# A nanobody against an AraC-type regulator from Trichococcus

The target is an AraC-type helix-turn-helix transcription regulator from Trichococcus.

Target sequence: MVYEYCAAVRDFSTRHYSLLVKKAVNYIHMHLEEDLSLSIIADELYVNASHLSRKFKAETSKSIVDYINQKRIEEAKRYLERGNVSITEVALMVGFNDLNYFSRVFKKTTSLSPSQYSKHCFTET

Starting nanobody, numbered sequentially like the target: QLQLVESGGGLVQAGGSMRLSCAASRNIDFFWVGWHRQAPGKQRELVAKILRRRTYYADSVKGRFTISRDNTKNTVYLQMNSLKVEDTAVYYCAAFEGSSKSFYWGQGTQVTVSS

This is the structural model for those sequences.
């Protein structure tokens, strides 16, 4: 449990981030499949949304939306690599509400459509 | 294992109203539950979803459709008002449990809106 929890927080050099941005990053990771928006996160953290937006961009070099999308696509890749899950289900499981938008973001991030990515993973196993 | 059964579909005139029901075989209090629809020749699309007290609606149905939940009956409803011919589709209930990463679909119910 503890070791898996630490691994789940992987890929973070967040010790350089302000407390506000650390809290935002942690909230995003813990609630990835739920509705996430700047306003929702700001409300949850009891801060002004414009302040959070500027601070987040300044420290991470990404908008909150781009950061969320990036993390959702990384999780989507893991589901597709496991197999036996439809593209529609993967999109919904990682928090996208629209399959066409999911596919565009996925391709922009990975250079492959979700379908192409899934076939690539399956044929190697 | 979870079974979902949709009901309430049928034929309705444009401008009319209809309520769909999705009955679950067991408690779904902590499930993400959504309604999807698939019109002839189109891909299935998410119409509305509910998780705890948060709801989402596709832009095409905002202000006309309302999703709600009765946890004492393990049932989720889709109230559809001001129906349009383009709302004609098979409507599917779906549920997702984050802890188990399990996704479930119902069999679907036909909604036909006549002009």
């Amino acid at each position: 449990m503890v070791y898996e929890y630490c691994a789940a927080v992987r890929d973070f050099s967040t010790r350089h981030y302000s407390l506000l941005v650390k809290k935002a990053v942690n909230y995003i990771h813990m609630h990835l499949e739920e509705d996430l928006s700047l306003s929702i996160i700001a409300d949850e953290l009891y801060v002004n949304a414009s302040h959070l937006s500027r601070k987040f961009k300044a420290e991470t070099s990404k908008s909150i939306v781009d950061y969320i999308n990036q993390k959702r696509i990384e999780e989507a890749k893991r589901y597709l690599e496991r197999g036996n899950v439809s593209i529609t289900e993967v999109a919904l499981m990682v928090g996208f509400n629209d399959l066409n938008y999911f596919s565009r973001v996925f391709k922009k991030t990975t250079s492959l459509s979700p379908s192409q990515y899934s076939k690539h993973c399956f044929t190697e196993t | 294992q979870l079974q979902l059964v949709e009901s309430g579909g049928g034929l309705v005139q444009a401008g009319g109203s209809m309520r769909l029901s999705c009955a679950a075989s067991r408690n779904i209090d902590f499930f993400w539950v959504g309604w999807h629809r698939q019109a002839p020749g189109k891909q299935r699309e998410l119409v509305a979803k509910i998780l705890r007290r948060r709801t989402y609606y596709a832009d095409s149905v905002k202000g006309r459709f309302t999703i709600s939940r009765d946890n004492t009956k393990n049932t989720v409803y889709l109230q559809m008002n001001s129906l349009k011919v383009e709302d004609t589709a098979v409507y599917y209930c779906a549920a997702f449990e984050g802890s188990s990463k399990s996704f479930y679909w119902g069999q679907g119910t036909q909604v036909t809106v006549s002009s």

All structures and binding effects described here are computed, not measured in a laboratory.

## Round 1: W32Y and Y56S

Two aromatic residues of the binder are replaced: W32 in CDR1, which grazes target L92, and Y56 in CDR2, which rests against target N97. With W32Y and Y56S introduced, predicted affinity falls, and the starting design remains the incumbent, the best design so far.

The variant cannot be placed reliably on the target, so its contacts are unknown. Serine may be too short to cover N97, but the effects of the two replacements cannot be separated.

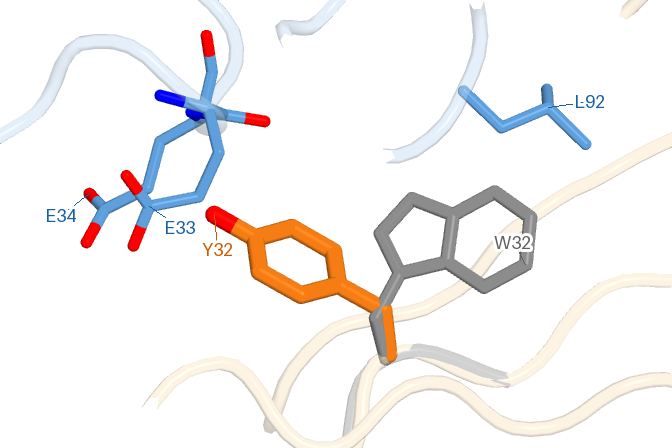
W32Y overlaid on the incumbent's pose, with the old side chain gray, the new one orange and target E33, E34 and L92 blue. These views use one predicted model apiece and draw its polar contacts as dashes; the text follows the consensus of the predictions, so the two can differ.

## Round 2: K49H and F103W

Binder K49 in CDR2 forms a salt bridge with target D35 and a hydrogen bond to N97. Binder F103 in CDR3 lies on a helical patch of the target formed by E89, L92 and M93. The predicted outcome for K49H with F103W, compared with the incumbent, is a loss.

No dependable pose emerges. Histidine is shorter than lysine and mostly uncharged, so it probably gives up the salt bridge, while tryptophan may crowd the patch.

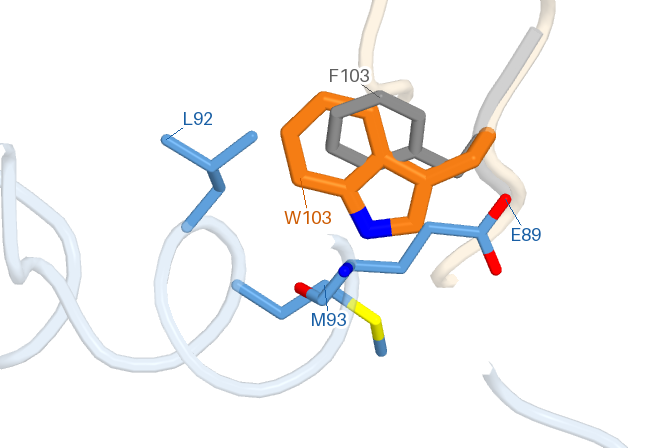
F103W overlaid on the incumbent's pose, beside target E89, L92 and M93.

## Round 3: T55K

Binder T55 in CDR2 makes only glancing contact with target D35. T55K is predicted to make the nanobody a looser binder than the incumbent.

A lysine near an aspartate might seem attractive, but the variant has no settled pose in which to look for a salt bridge. The contacts do not explain this loss.

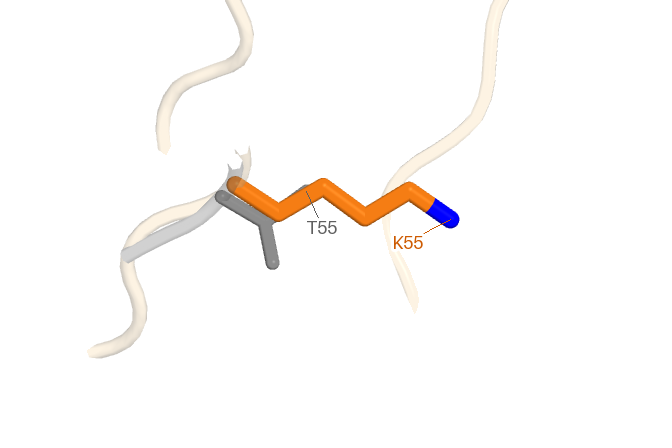
T55K overlaid on the incumbent's pose, with no target residue near enough to draw.

## Round 4: F96I and F103W

Both phenylalanines of the binder's CDR3 change: F96, which contacts target E33 and M93, and F103, which covers target E89, L92 and M93. As far as modelled binding goes, F96I with F103W is detrimental.

The variant's placement is uncertain. Shrinking one side chain while enlarging the other plausibly spoils their shared fit around target M93. F103W has now appeared in two losing pairs, though neither isolates it.

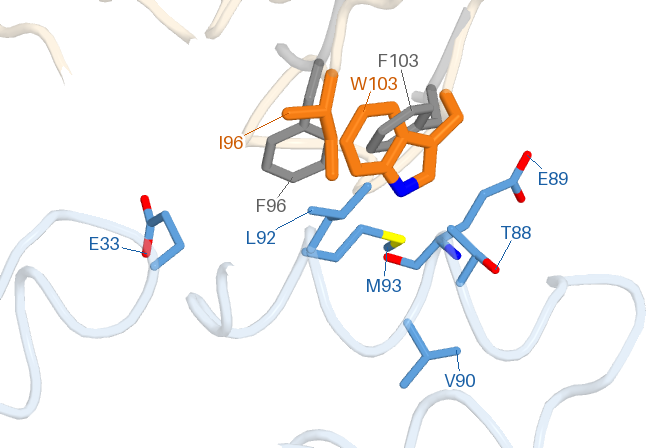
F96I and F103W overlaid on the incumbent's pose, among target residues including E33, E89, L92 and M93.

## Round 5: R54Y and Y56T

In the binder's CDR2, R54 leans on target I40 and Y56 on target N97. The variant with R54Y and Y56T is expected to bind less strongly than the incumbent.

Its contacts cannot be assigned with confidence. Tyrosine at 54 removes a positive charge near an acidic stretch of the target, and threonine at 56 offers N97 less surface than a ring does. Either could account for the result.

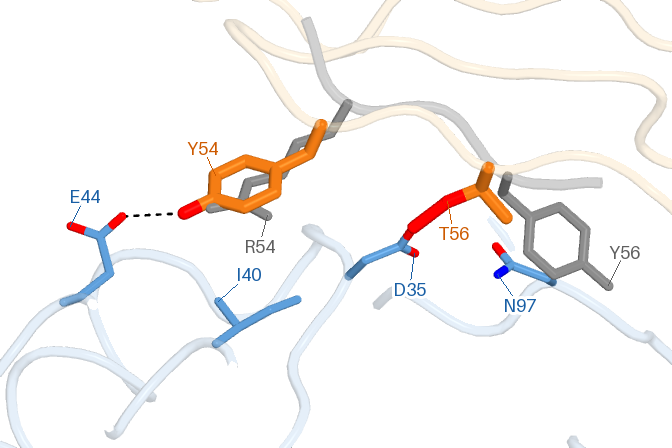
R54Y and Y56T with target D35, I40, E44 and N97.

## Round 6: Y56N

Binder Y56, the partner of target N97, is now replaced alone. With Y56N introduced, computed affinity drops below that of the incumbent.

Again there is no trustworthy pose, but here the loss belongs to one position. Asparagine could in principle hydrogen-bond to N97, so the result suggests that the breadth of the tyrosine matters more than its polarity.

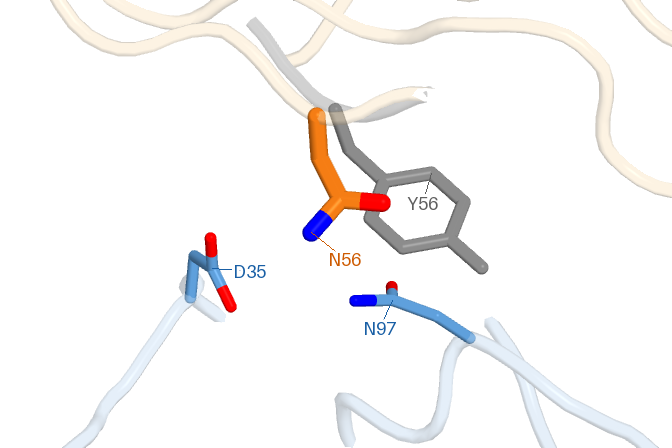
Y56N with target D35 and N97.

## Round 7: L51F and G98K

Binder L51 in CDR2 sits against target E34, while G98 in CDR3 has no lasting contact with the target. The predicted outcome for L51F with G98K, set against the incumbent, is a gain, and both replacements are carried forward.

Binder K98 lies along target E33, forms a salt bridge with it and donates a hydrogen bond to the backbone of target M30. The new F51 only brushes E34. A long, positively charged side chain suits this acidic loop, making the lysine the likelier contributor, although neither replacement is tested alone.

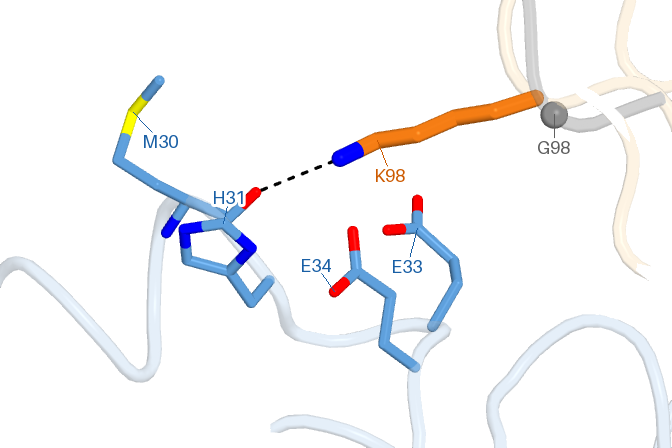
G98K with target M30, H31, E33 and E34.

## Round 8: W32Y and Y56G

In the new incumbent, binder W32 has no persistent target contact, and Y56 still rests on target N97. Together, W32Y and Y56G are predicted to make a far looser binder.

No reliable arrangement of the complex is found. Glycine removes the side chain that meets N97 and may make CDR2 more flexible. That reading agrees with round 6, but W32Y may add to the damage.

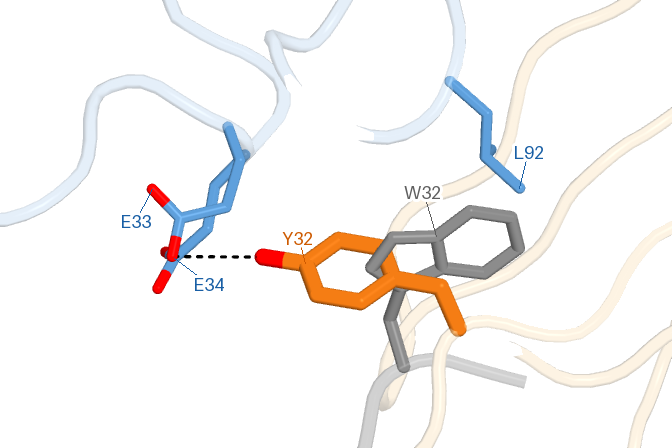
W32Y with target E33, E34 and L92.

## Round 9: F30D and F96W

Binder F30 in CDR1 has no regular partner on the target, whereas F96 meets target E33 and M93. For predicted binding, F30D with F96W is beneficial, and the variant becomes the incumbent.

Binder D30 also stays out of contact, and W96 settles on target L92 and M93. Elsewhere, binder R54 gains a salt bridge with target E34, while binder K101 comes close to the like charge of target R82. The larger ring on hydrophobic side chains and the added salt bridge may outweigh that repulsion, but a contribution from F30D cannot be excluded.

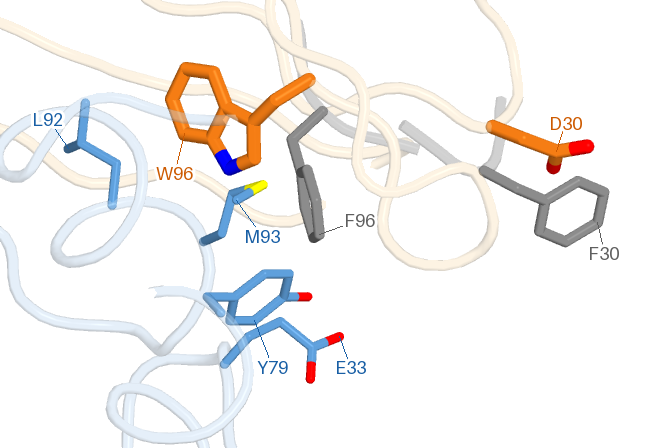
F96W and F30D with target E33, Y79, L92 and M93.

## Round 10: R52P and F103L

Binder R52 in CDR2, which pairs with target E34 in the starting design, by now has no stable contact. F103 still covers target E89, L92 and M93. In the prediction, the variant with R52P and F103L seems to bind about as strongly as the incumbent, which is kept.

The pose shifts. P52 has no steady partner either, and L103 reaches E89 and M93 but not L92. Binder W32 moves from target E34 to L92, and binder F51 settles against target E34 and D35. Binder L46 loses its contact with L92, and R54 its salt bridge with E34. These gains and losses may roughly cancel.

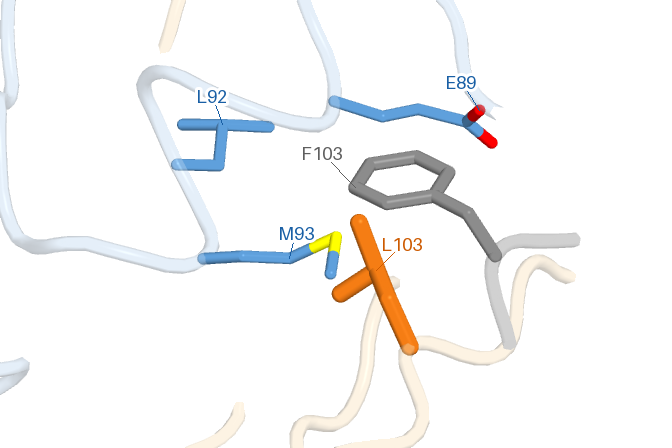
F103L with target E89, L92 and M93.

## Round 11: F103L

Binder F103, spanning target E89, L92 and M93, now becomes leucine with no accompanying change. With F103L introduced, modelled affinity falls, and the incumbent stays.

L103 retains only E89. Binder W96 loses contact with target L92, and binder R54 its salt bridge with target E34. Binder K101 leaves target R82 and pairs with target E75, but this apparently does not make up for thinner coverage of the hydrophobic patch in this design.

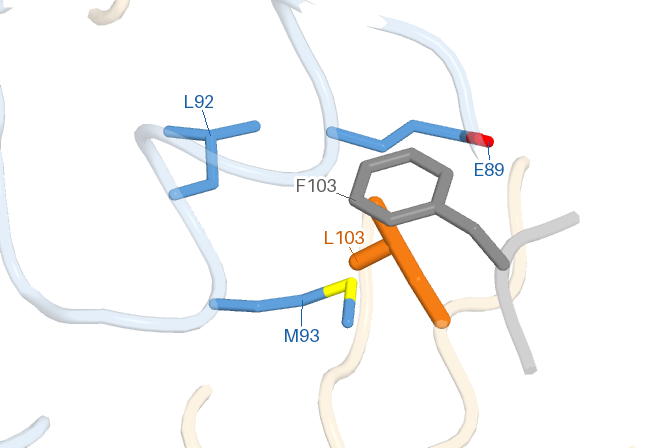
F103L as a single replacement, beside target E89, L92 and M93.

## Round 12: Y56L and F103G

These replacements remove the ring of binder Y56 from target N97 and that of F103 from target E89, L92 and M93. The computed outcome for Y56L with G in place of F103 is a wash against the incumbent, and neither is kept.

The nanobody adopts a different pose, in which L56 covers target L92 and M93 and G103 just reaches target N84. Another hydrophobic side chain thus takes over the patch, which may explain the tie. The result says little about whether the incumbent's pose tolerates either replacement.

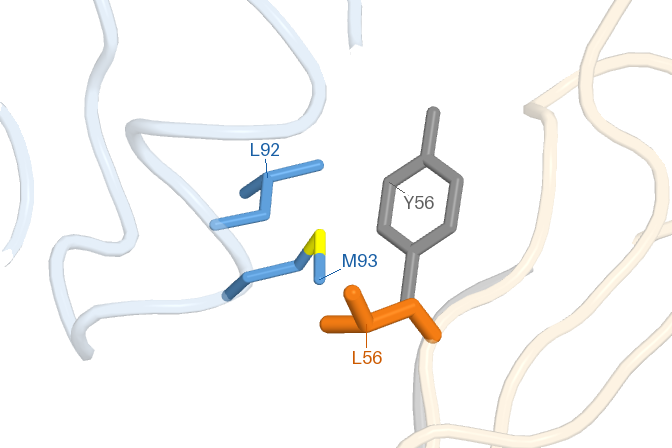
Y56L beside target L92 and M93, with the incumbent overlaid on the new pose.

## Round 13: T55I and F103T

Binder T55 skims target D35, and F103 occupies the target patch of E89, L92 and M93. T55I with F103T is expected to make a much looser binder than the incumbent.

The variant has no well-defined pose. Threonine is probably too small and polar to cover L92 and M93, and no alternative arrangement like that of round 12 appears. T55I may also contribute, since round 3 shows that position to be sensitive.

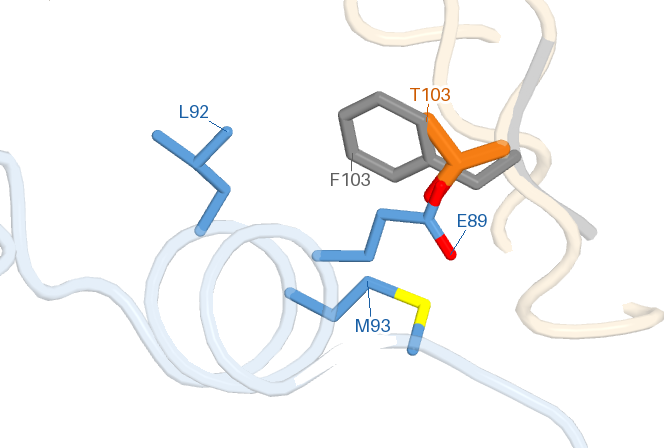
F103T overlaid on the incumbent's pose, beside target E89, L92 and M93.

## Round 14: W32I

In the incumbent, binder W32 lies against target E34. As far as predicted binding goes, W32I is beneficial, and it is carried forward.

I32 contacts target E33, and binder F51 now closes onto target E34. Binder R54 trades its salt bridge with E34 for one with target E44 and also rests on target I40. Removing the bulky indole plausibly lets CDR2 fit better against the acidic loop and the neighbouring helix, so part of the benefit may be indirect.

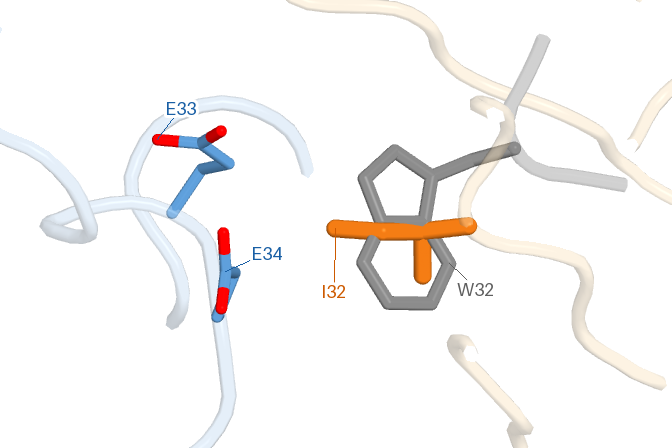
W32I with target E33 and E34.

## Round 15: F103D

Aspartate replaces binder F103, whose ring lies over target E89, L92 and M93. The F103D variant is predicted to bind far less strongly than the incumbent.

No credible pose is obtained, but the chemistry suggests a reason. In the incumbent's arrangement, the new carboxylate would face the like charge of E89 and lose water beside L92 and M93, whose side chains offer nothing in return.

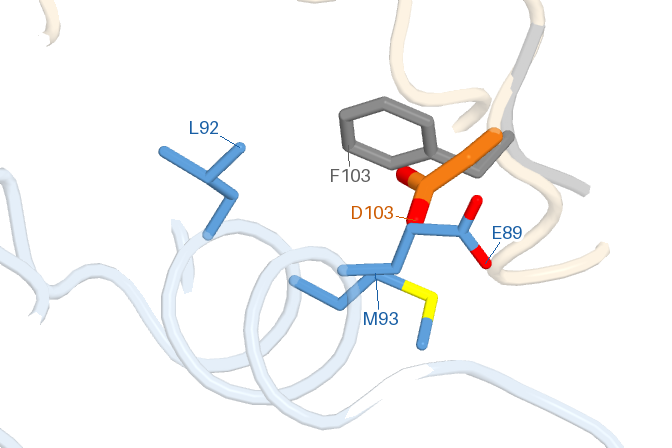
F103D overlaid on the incumbent's pose, beside target E89, L92 and M93.

## Round 16: W96F and F103L

Binder W96 now touches target E33 and M93, and F103 touches target E89, L92 and M93. With W96F and F103L introduced, predicted affinity rises, and both pass into the incumbent.

The restored F96 keeps E33 and M93, L103 contacts E89 and M93, and binder K101 gains a salt bridge with target E33. The two smaller side chains may let CDR3 seat more favorably. F103L alone is a loss in round 11, so its value seems to depend on its surroundings, which here differ at both 32 and 96.

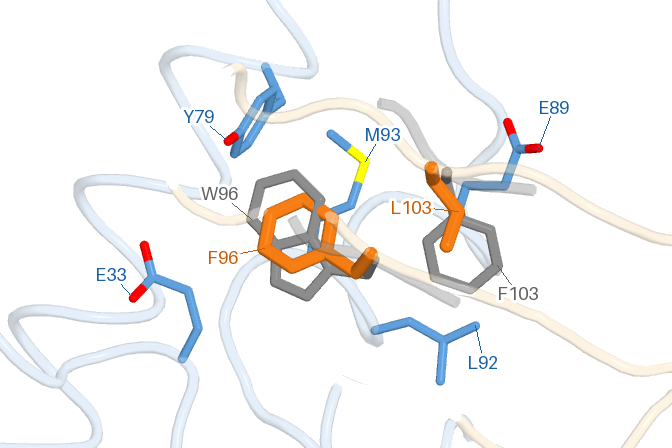
W96F and F103L with target E33, Y79, E89, L92 and M93.

## Round 17: F31D and F51S

Binder F31 in CDR1 makes no consistent target contact, while F51 presses on target E34. The modelled outcome for F31D with F51S, relative to the incumbent, is a loss, and neither is retained.

D31 finds no steady partner, S51 scarcely reaches E34, and binder K98 no longer lies snugly against that glutamate. Binder R53 gains a salt bridge with target E44, and binder K101 pairs with target E75 and contacts Y79. The added charge pairs apparently cannot offset looser packing around E34, although F31D may carry a cost of its own.

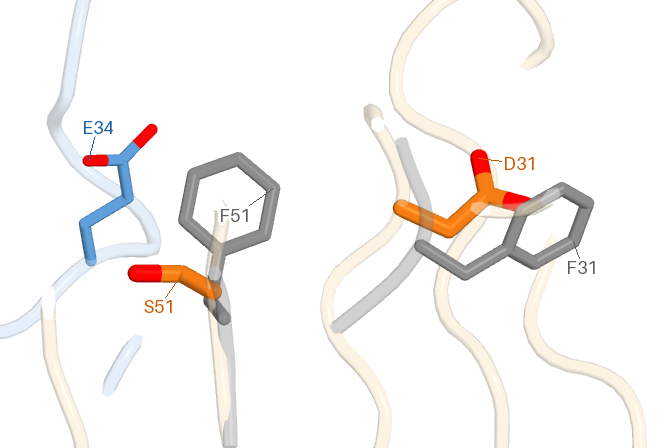
F51S and F31D with target E34.

## What the target asks of a binder

The best design overall is that of round 16, which is predicted to bind far better than the start. It carries F30D, W32I, L51F, G98K and F103L.

Final sequence: QLQLVESGGGLVQAGGSMRLSCAASRNIDDFIVGWHRQAPGKQRELVAKIFRRRTYYADSVKGRFTISRDNTKNTVYLQMNSLKVEDTAVYYCAAFEKSSKSLYWGQGTQVTVSS

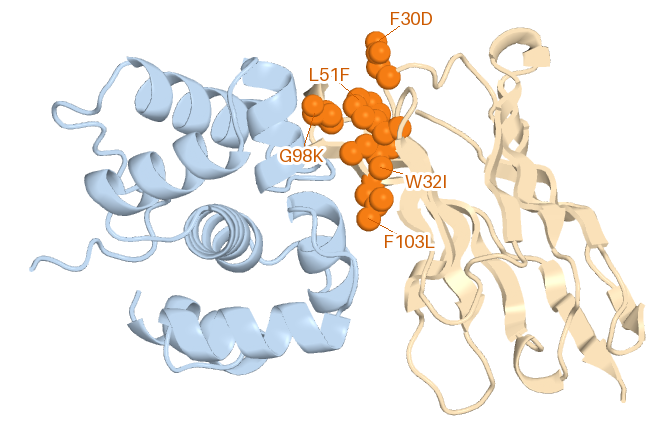
The final complex, with the target pale blue, the binder pale orange and the side chains that differ from the start shown as orange spheres.

The predictions favor long, positively charged side chains facing the target's acidic loop and adjacent helix. Binder K49, K98 and K101 pair with target D35, E34 and E33 respectively, and binder R54 pairs with target E44 while resting on I40. Close packing accompanies these charges: isoleucine is preferred to tryptophan at binder position 32, and binder F51 lies against target E34.

On the target's helical patch, the predictions favor hydrophobic side chains whose sizes suit one another. Binder F96 and L103 share target M93, framework H36 and W105 cover target L92, and W105 also hydrogen-bonds to target E89. Target N97 is held by binder L46, K49 and the ring of Y56.

In this pose, the predictions argue against aspartate at binder position 103, lysine at 55 and small or short polar residues at 56. On the weaker evidence of paired replacements, they also disfavor histidine at 49, serine at 51, and threonine or tryptophan at 103. They favor choosing positions 32, 96 and 103 together, since the same side chain can fare differently as the others change.